The target is a YlxM family DNA-binding protein from Bacillota, possibly a single domain of it: MGKFERMALLSDFYGDLLTERQQEVIRFYYEQDLSLGEIAEHLNITRQAVHDILKRAERALEHYEEKLRLLDSFLKEKGASDPQEGR

The starting binder is a nanobody (VHH) of 121 residues: QVQLVESGGGLVQAGGSLRLSCAASGFTFRDYLMGWYRQAPGKQRELVAAITDDGGKLYADFVKGRFTISRGNAKNTVYLQMNSLSVEDTAVYYCATVDISPYSTSNDIYWGQGTQVTVSS

Modelled complex:
């Protein structure tokens, strides 16, 4: 699974736990495929600020997955015979 | 020492309602999540609903709007209002908490003893 696909799934699982600004940036980038520059224009902030928000959001999504493992459980259900994903 | 005490389980007819409560103590996490998991016989424990200390909420897909998680005034108490219960909701329900601070390296989930919910048809 590529990073883009992974982040989209993690956003589906955990997006409601992000801050409003983080949710906006994640959706623009991963769901709407906007560039950092386009997002910066939409939000009237710098491209660097968008990049920083995006990185924090990605870390938060991965952090929730480390704690709750909803994506891992979802993938094990789909690939039911693969014990390597357990625990 | 983390301590979680669940209450509110019991026997209810299909279509009925129950309200689960959980009181937590003994943790000093800066940022935390509290929630409910359930485990039916022969199945793995699965997340039902969770709430963060700042009020973010998460629900499993099977909840389908039937359950509502909320926080008590003390913030270390959470509730699960369960409506439109069906036989498939029969399980032991566990209160849980986990440190979600960005600095935490612990992935431990802290569990209560569980409360039985039995839905009869």
């Amino acid at each position: 699974m590529g990073k883009f696909e992974r982040m989209a799934l993690l956003s589906d699982f955990y997006g409601d736990l992000l801050t409003e600004r983080q949710q906006e940036v994640i959706r623009f980038y991963y769901e709407q495929d906007l560039s950092l520059g386009e997002i910066a224009e939409h939000l009237n902030i710098t491209r660097q600020a968008v990049h920083d928000i995006l990185k924090r959001a990605e870390r938060a999504l991965e952090h929730y997955e480390e704690k709750l493992r909803l994506l891992d459980s979802f993938l094990k259900e789909k690939g039911a015979s693969d014990p390597q994903e357990g625990r | 020492q983390v301590q979680l005490v669940e209450s509110g389980g019991g026997l209810v007819q299909a279509g009925g309602s129950l309200r689960l409560s959980c009181a937590a103590s003994g943790f000093t996490f800066r940022d935390y999540l509290m929630g409910w998991y359930r485990q039916a016989p022969g199945k793995q424990r699965e997340l039902v609903a969770a709430i963060t200390d700042d009020g973010g909420k998460l629900y499993a897909d099977f909840v389908k709007g039937r359950f509502t998680i909320s926080r008590g005034n003390a913030k270390n108490t959470v509730y699960l209002q369960m409506n439109s219960l069906s036989v498939e909701d029969t399980a032991v329900y566990y209160c849980a908490t986990v440190d979600i601070s960005p600095y935490s390296t612990s992935n431990d989930i802290y569990w209560g003893q569980g409360t039985q919910v039995t839905v009869s048809s």

The site is mostly helical. It combines a hydrophobic patch, including target Tyr14, Leu17, Tyr64, Leu68 and Leu70, with polar His63, Glu66 and Lys67 and a loop carrying Leu18 and Thr19. At the start, binder Leu33 rests against target Leu68, binder Leu47 against Leu70, and binder Leu58 against Tyr14 and Leu17. The binder's CDR3 loop packs against target Lys67 through Val98 and forms hydrogen bonds with His63 and Lys67.

Numbering runs sequentially along each chain and follows no antibody scheme. All structures and binding changes are computed rather than measured, reflecting how a predictive model assesses each variant's interface.

Trial 1. What does L33M, in CDR1, do to the starting design?

Prediction: The variant is predicted to bind worse. Binder Leu33 packs against target Leu68, whereas with methionine the nanobody cannot be placed with confidence, so there are no new contacts to compare. Both side chains are hydrophobic, which suggests that leucine's shape matters here. The starting design remains the running best.

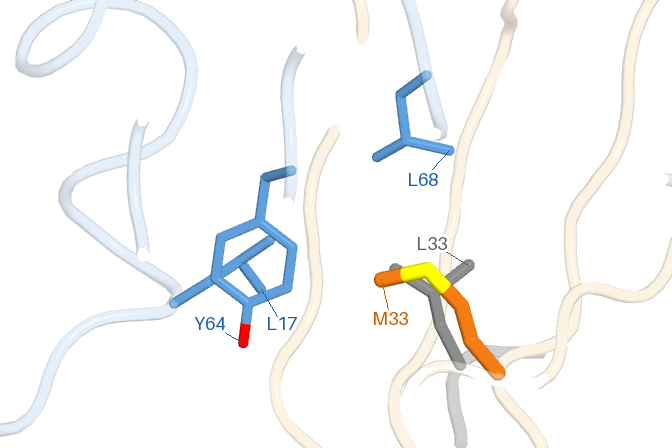
L33M is shown with target Leu17, Tyr64 and Leu68, with the old side chain in gray, the new one in orange and target residues in blue. Throughout, dashed lines are the polar contacts of just the one model drawn; some don't hold up in repeat predictions, and the text doesn't count them.

Trial 2. How does the design respond to G56R in CDR2?

Prediction: Predicted affinity rises, and G56R is carried forward. Binder Gly56 only grazes target Leu17. Arginine packs against target Leu17 and Leu18 and forms a hydrogen bond to the Leu17 backbone. Its two parts probably both suit this spot, with a hydrocarbon stem for the leucines and a hydrogen-donating tip for the exposed backbone.

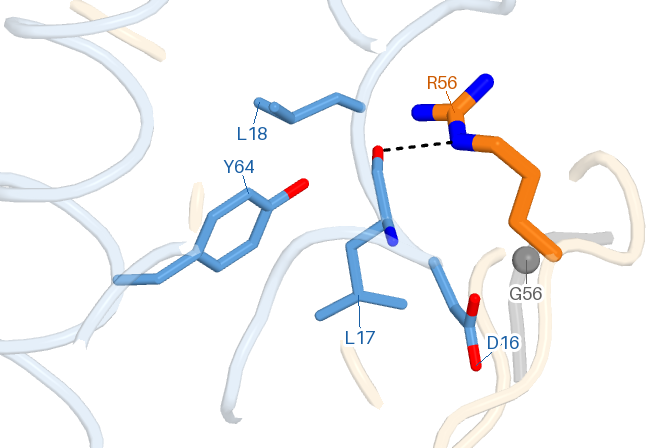
G56R is shown with target Asp16, Leu17, Leu18 and Tyr64.

Trial 3. What follows from S106W in CDR3?

Prediction: The substitution is predicted to be strongly deleterious and is dropped. Serine and tryptophan both make a backbone hydrogen bond with target Lys67, so the contacts do not explain the loss. The bulky ring may be hard for the loop to accommodate.

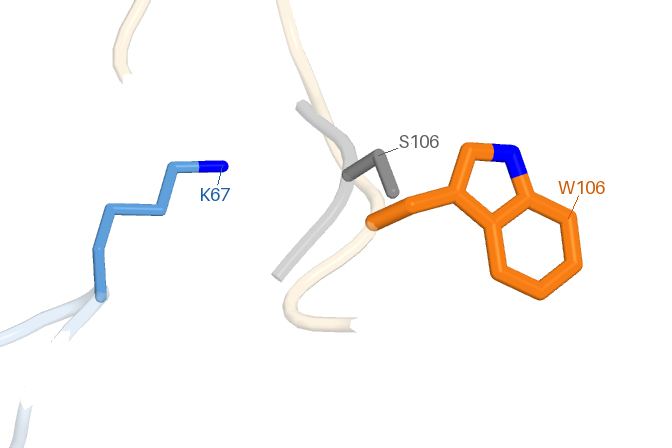
S106W is shown with target Lys67.

Trial 4. What is the effect of R30S+Y103S, in CDR1 and CDR3?

Prediction: This design is predicted to bind better and becomes the running best. Neither position keeps a steady contact with the target before or after, and a hydrogen bond that binder Asn107 makes to target Lys67 in the preceding best is lost. The contacts therefore leave the gain unexplained. Both serines are kept, and neither can be credited alone.

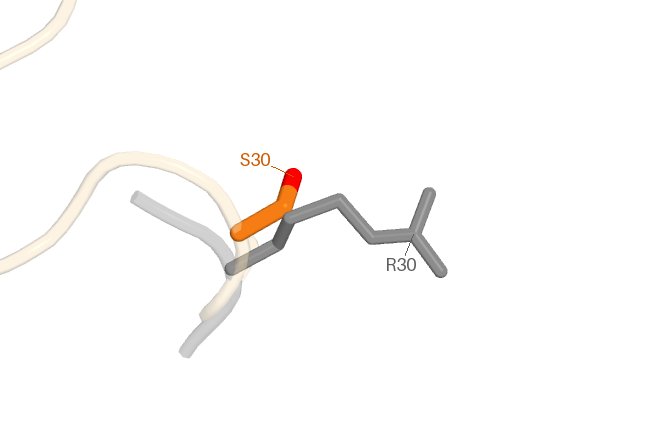
R30S is shown, with no target residue near enough to be drawn.

Trial 5. How does I109L, near the end of CDR3, compare with the running best?

Prediction: It is predicted to be about neutral, and Ile109 stays. Either isomer just brushes target Lys67, as fits an exchange that preserves size and hydrophobicity. The hydrogen bond from binder Asn107 to Lys67 returns without an evident benefit.

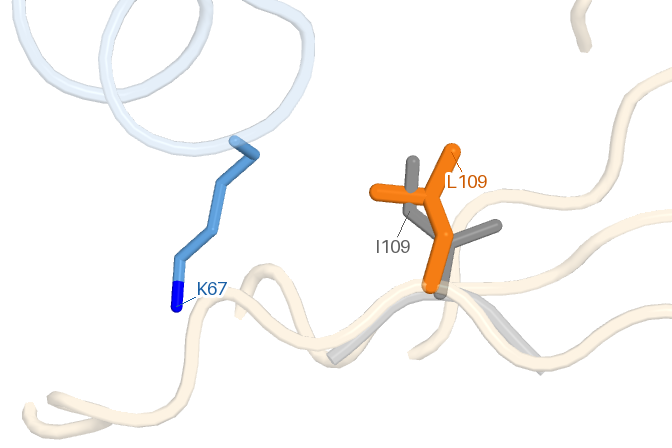
I109L is shown with target Lys67.

Trial 6. What happens with T52I in CDR2?

Prediction: The substitution is predicted to be beneficial and joins the running best. Like threonine, isoleucine makes only glancing contact with target Leu17 and Tyr64. The differences appear elsewhere: binder Arg56 adds a hydrogen bond to the backbone of target Leu18, and binder Asn107 regains its bond to target Lys67. Isoleucine keeps threonine's branching but has no hydroxyl, so it may suit these hydrophobic surroundings better and help position CDR2.

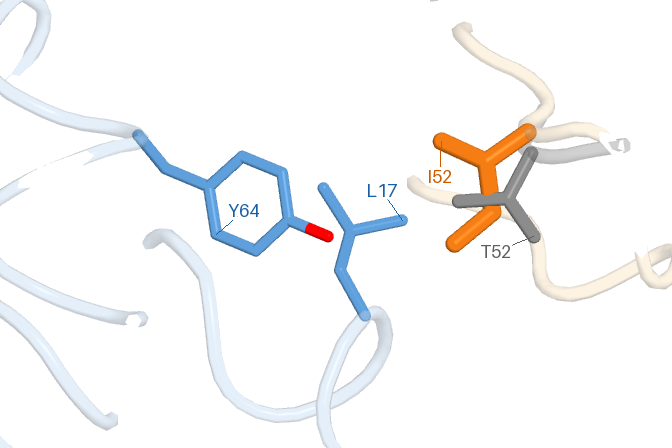
T52I is shown with target Leu17 and Tyr64.

Trial 7. What do the adjacent CDR3 substitutions I100H+S101N do?

Prediction: Predicted affinity falls sharply, and neither is kept. Binder His100 retains the backbone hydrogen bond with target His63 but loses isoleucine's packing against Tyr64, which binder Leu33 now contacts. Binder Asn101 hardly reaches His63, where serine makes a backbone hydrogen bond, and binder Ser104 loses its bond to target Lys67. CDR3 seems to sit less well along the helix, though the effects of the two substitutions cannot be separated.

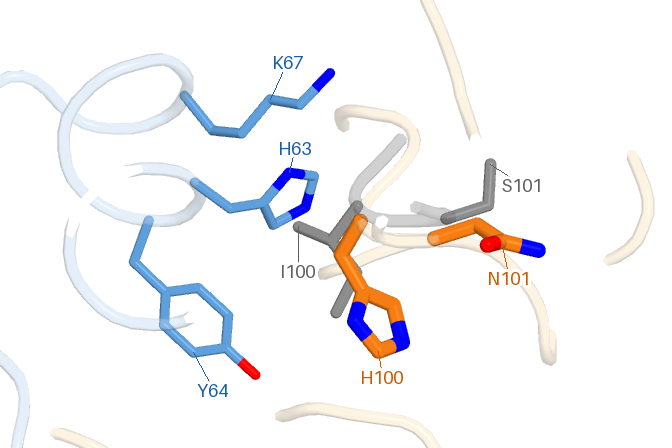
I100H+S101N is shown with target His63, Tyr64 and Lys67.

Trial 8. How does I100Y fare as a single substitution?

Prediction: The variant is predicted to bind worse, so Ile100 stays. Tyrosine preserves both the backbone hydrogen bond with target His63 and the packing against Tyr64, leaving no lost contact to account for the result. A compact aliphatic side chain may simply fit better than a ring.

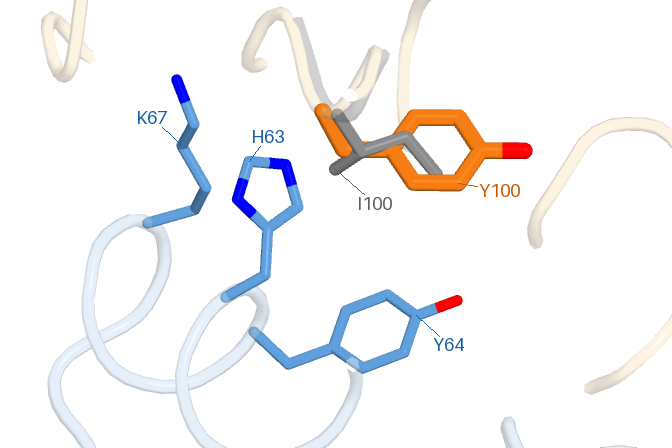
I100Y is shown with target His63, Tyr64 and Lys67.

Trial 9. What comes of L33W in CDR1?

Prediction: It is predicted to be highly deleterious and is set aside. Leucine lies against target Leu68, but the tryptophan variant yields no reliable arrangement of the complex. Together with the methionine result, this suggests a space fitted to leucine, where neither a flexible chain nor a large ring serves as well.

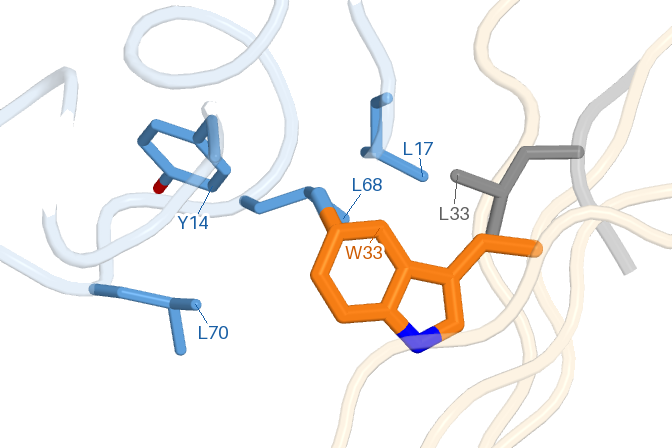
L33W is shown with target Tyr14, Leu17, Leu68 and Leu70.

Trial 10. What does I52Q do in CDR2?

Prediction: The design is predicted to bind far worse, and Ile52 is retained. Glutamine actually makes more contact than the lightly touching isoleucine, packing against target Leu17 and forming hydrogen bonds to its backbone and to Tyr64. One possible reason for the loss is that these bonds do not repay the cost of removing water from an amide. That would fit the predicted order here, with isoleucine ahead of threonine and glutamine well behind isoleucine.

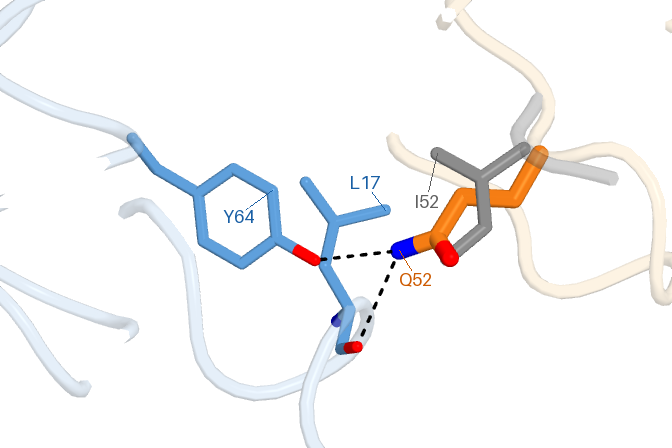
I52Q is shown with target Leu17 and Tyr64.

Trial 11. What is the outcome of R56F in CDR2?

Prediction: Predicted affinity falls steeply, and the running best is unchanged. Binder Arg56 by now packs against target Leu17, Leu18 and Thr19 and bonds to the backbone of both leucines. Phenylalanine still lies against Leu17 and Thr19 but gives up the Leu18 packing and the hydrogen bonds. Hydrophobic bulk apparently cannot replace arginine's reach and donor groups.

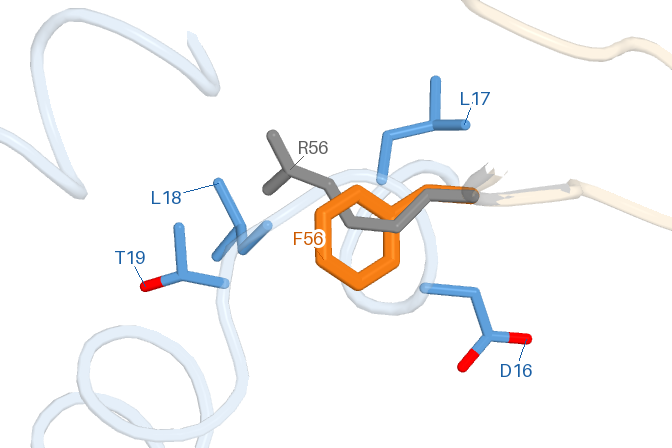
R56F is shown with target Asp16, Leu17, Leu18 and Thr19.

Trial 12. How does R56D+N107V, spanning CDR2 and CDR3, turn out?

Prediction: The pair is predicted to be strongly deleterious and is discarded. Of arginine's contacts, binder Asp56 keeps only the packing against target Leu17, and its short carboxylate side chain cannot donate hydrogen bonds to backbone carbonyls. Binder Val107 loses asparagine's bond to target Lys67 and merely skims Glu66. Binder Ile52 gains packing against Leu17, evidently too little to compensate. Either substitution, or both, could cause the decline.

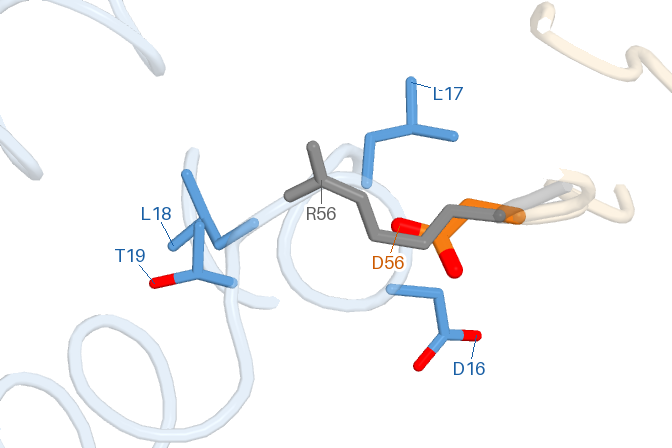
R56D is shown with target Asp16, Leu17, Leu18 and Thr19.

Trial 13. What happens with R56G+T105P, also in CDR2 and CDR3?

Prediction: This variant is predicted to bind worse and is not adopted. Glycine leaves only faint contact with target Asp16 and Leu17 in place of arginine's bonds and packing, although binder Ile52 settles against Leu17. Binder Pro105 loses threonine's marginal contact with target Lys67. Removing arginine is a plausible cause, given trial 2, but the proline's share is unknown.

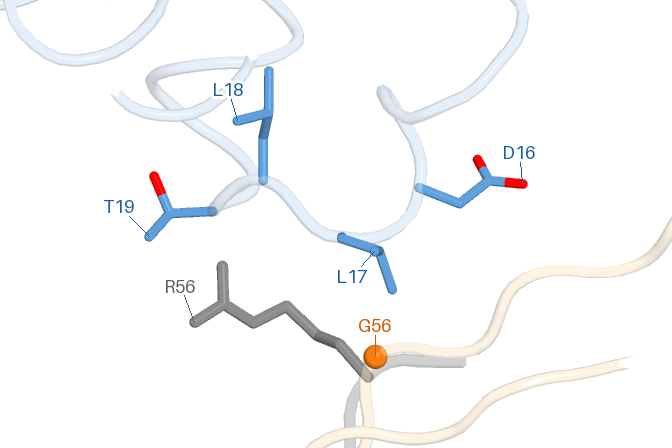
R56G is shown with target Asp16, Leu17, Leu18 and Thr19.

Trial 14. What is the effect of P102Q in CDR3?

Prediction: Predicted affinity is essentially unchanged, so Pro102 remains. Both residues touch target His63 only lightly, and added packing of binder Ile52 against target Leu17 brings no clear gain. This peripheral position does not seem to need proline's rigidity.

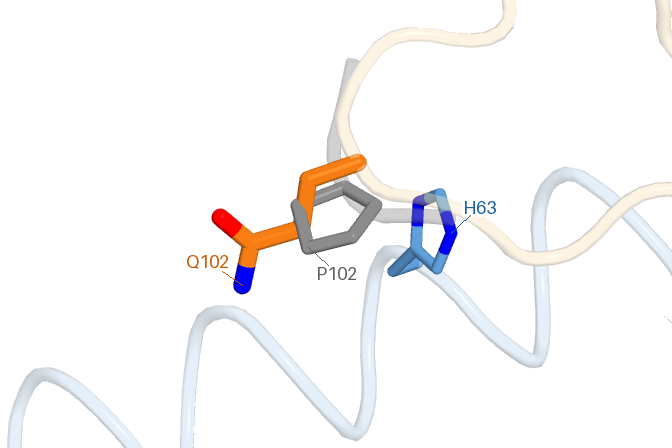
P102Q is shown with target His63.

Trial 15. How does the design respond to I109D in CDR3?

Prediction: It is predicted to bind much worse, and Ile109 is kept. Aspartate forms a salt bridge with target Lys67, which isoleucine scarcely contacts. However, Lys67 loses its backbone hydrogen bond with binder Asp99 and its hydrogen bond with binder Ser104. The new charge may draw the lysine away from its CDR3 partners or shift the loop, costing more than the salt bridge supplies.

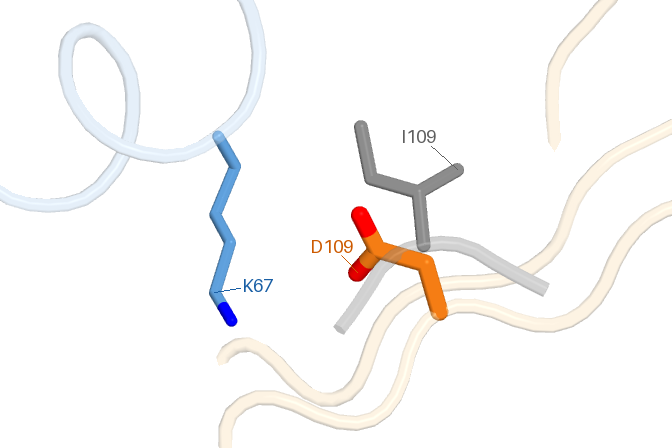
I109D is shown with target Lys67, with the old binder superimposed on the new pose.

Trial 16. What follows from I100L+S106Y, both in CDR3?

Prediction: Predicted affinity falls, and the running best stands. Binder Leu100 keeps isoleucine's contacts with target His63 and Tyr64 and adds packing against Lys67, while binder Tyr106 preserves the backbone hydrogen bond with Lys67. Binder Ile52 and Asn107 gain packing against target Leu17 and Glu66, respectively, but binder Ser101 loses its backbone hydrogen bond with His63. The extra packing may come at the expense of the loop's fit, and neither substitution can be singled out.

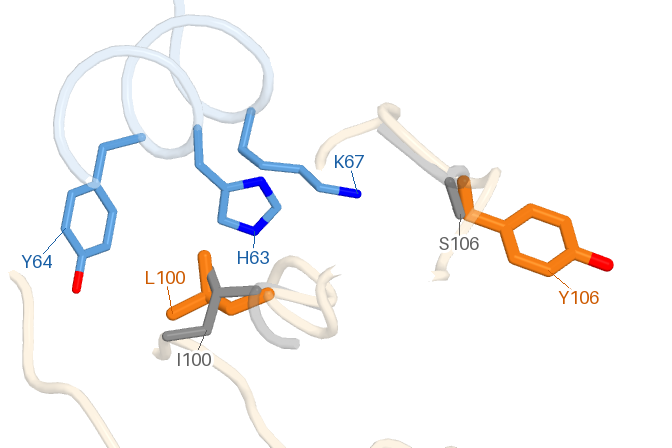
I100L+S106Y is shown with target His63, Tyr64 and Lys67.

Trial 17. What does S106E do in CDR3?

Prediction: It is predicted to be roughly neutral, and Ser106 stays. Glutamate keeps the backbone hydrogen bond with target Lys67 without forming a salt bridge, and binder Ile52 gains packing against target Leu17. The position seems to accept a flexible polar side chain more readily than a large aromatic one.

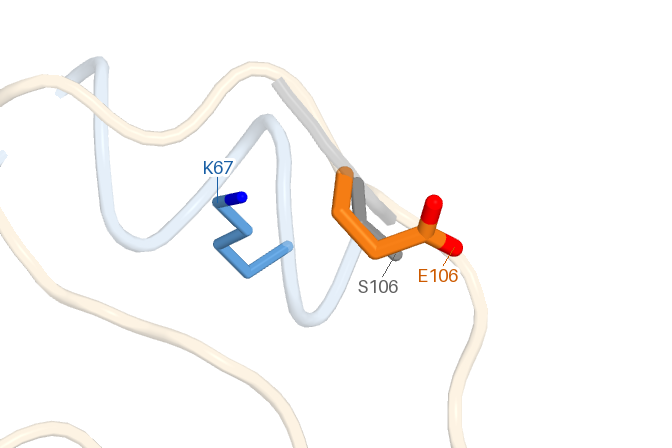
S106E is shown with target Lys67.

The best design overall comes from trial 6 and carries R30S+T52I+G56R+Y103S. It is predicted to bind far better than the starting nanobody, and its interface is modelled with confidence.

Its sequence is: QVQLVESGGGLVQAGGSLRLSCAASGFTFSDYLMGWYRQAPGKQRELVAAIIDDGRKLYADFVKGRFTISRGNAKNTVYLQMNSLSVEDTAVYYCATVDISPSSTSNDIYWGQGTQVTVSS

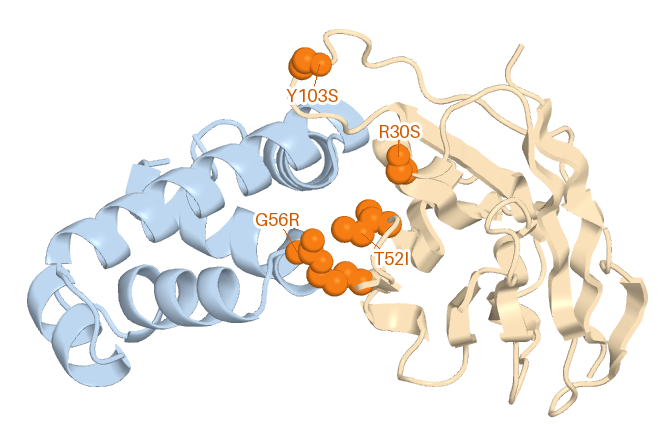
The whole final complex is shown with the target in pale blue, the binder in pale orange and the side chains that differ from the start as orange spheres.

Against this target, the predictions favor a binder that covers the hydrophobic patch with aliphatic side chains: Leu33 on target Leu68, Leu47 on target Leu70, and Leu58 on target Tyr14 and Leu17. Only position 33 among these is varied, and leucine does better there than methionine or tryptophan. In CDR2, they favor a branched, nonpolar isoleucine at 52 and an arginine at 56, which both packs along target Leu17 to Thr19 and donates hydrogen bonds to the backbone.

In CDR3, the predictions favor preserving the arrangement around two target residues. Binder Ile100 and Ser101 make backbone hydrogen bonds with His63, with Ile100 also packing against target Tyr64, while binder Val98, Asp99, Ser104, Ser106 and Asn107 engage Lys67. Serines at binder positions 30 and 103 are favored as a pair, for no reason visible in the contacts.

The binder changes to avoid, on these predictions, are replacing Leu33 or Arg56, placing large aromatic rings at 100 or 106, and introducing glutamine at 52 or aspartate at 109. The last two show that a new hydrogen bond or salt bridge can accompany a large fall in predicted affinity, so each added contact has to be weighed against its surroundings and the contacts it displaces.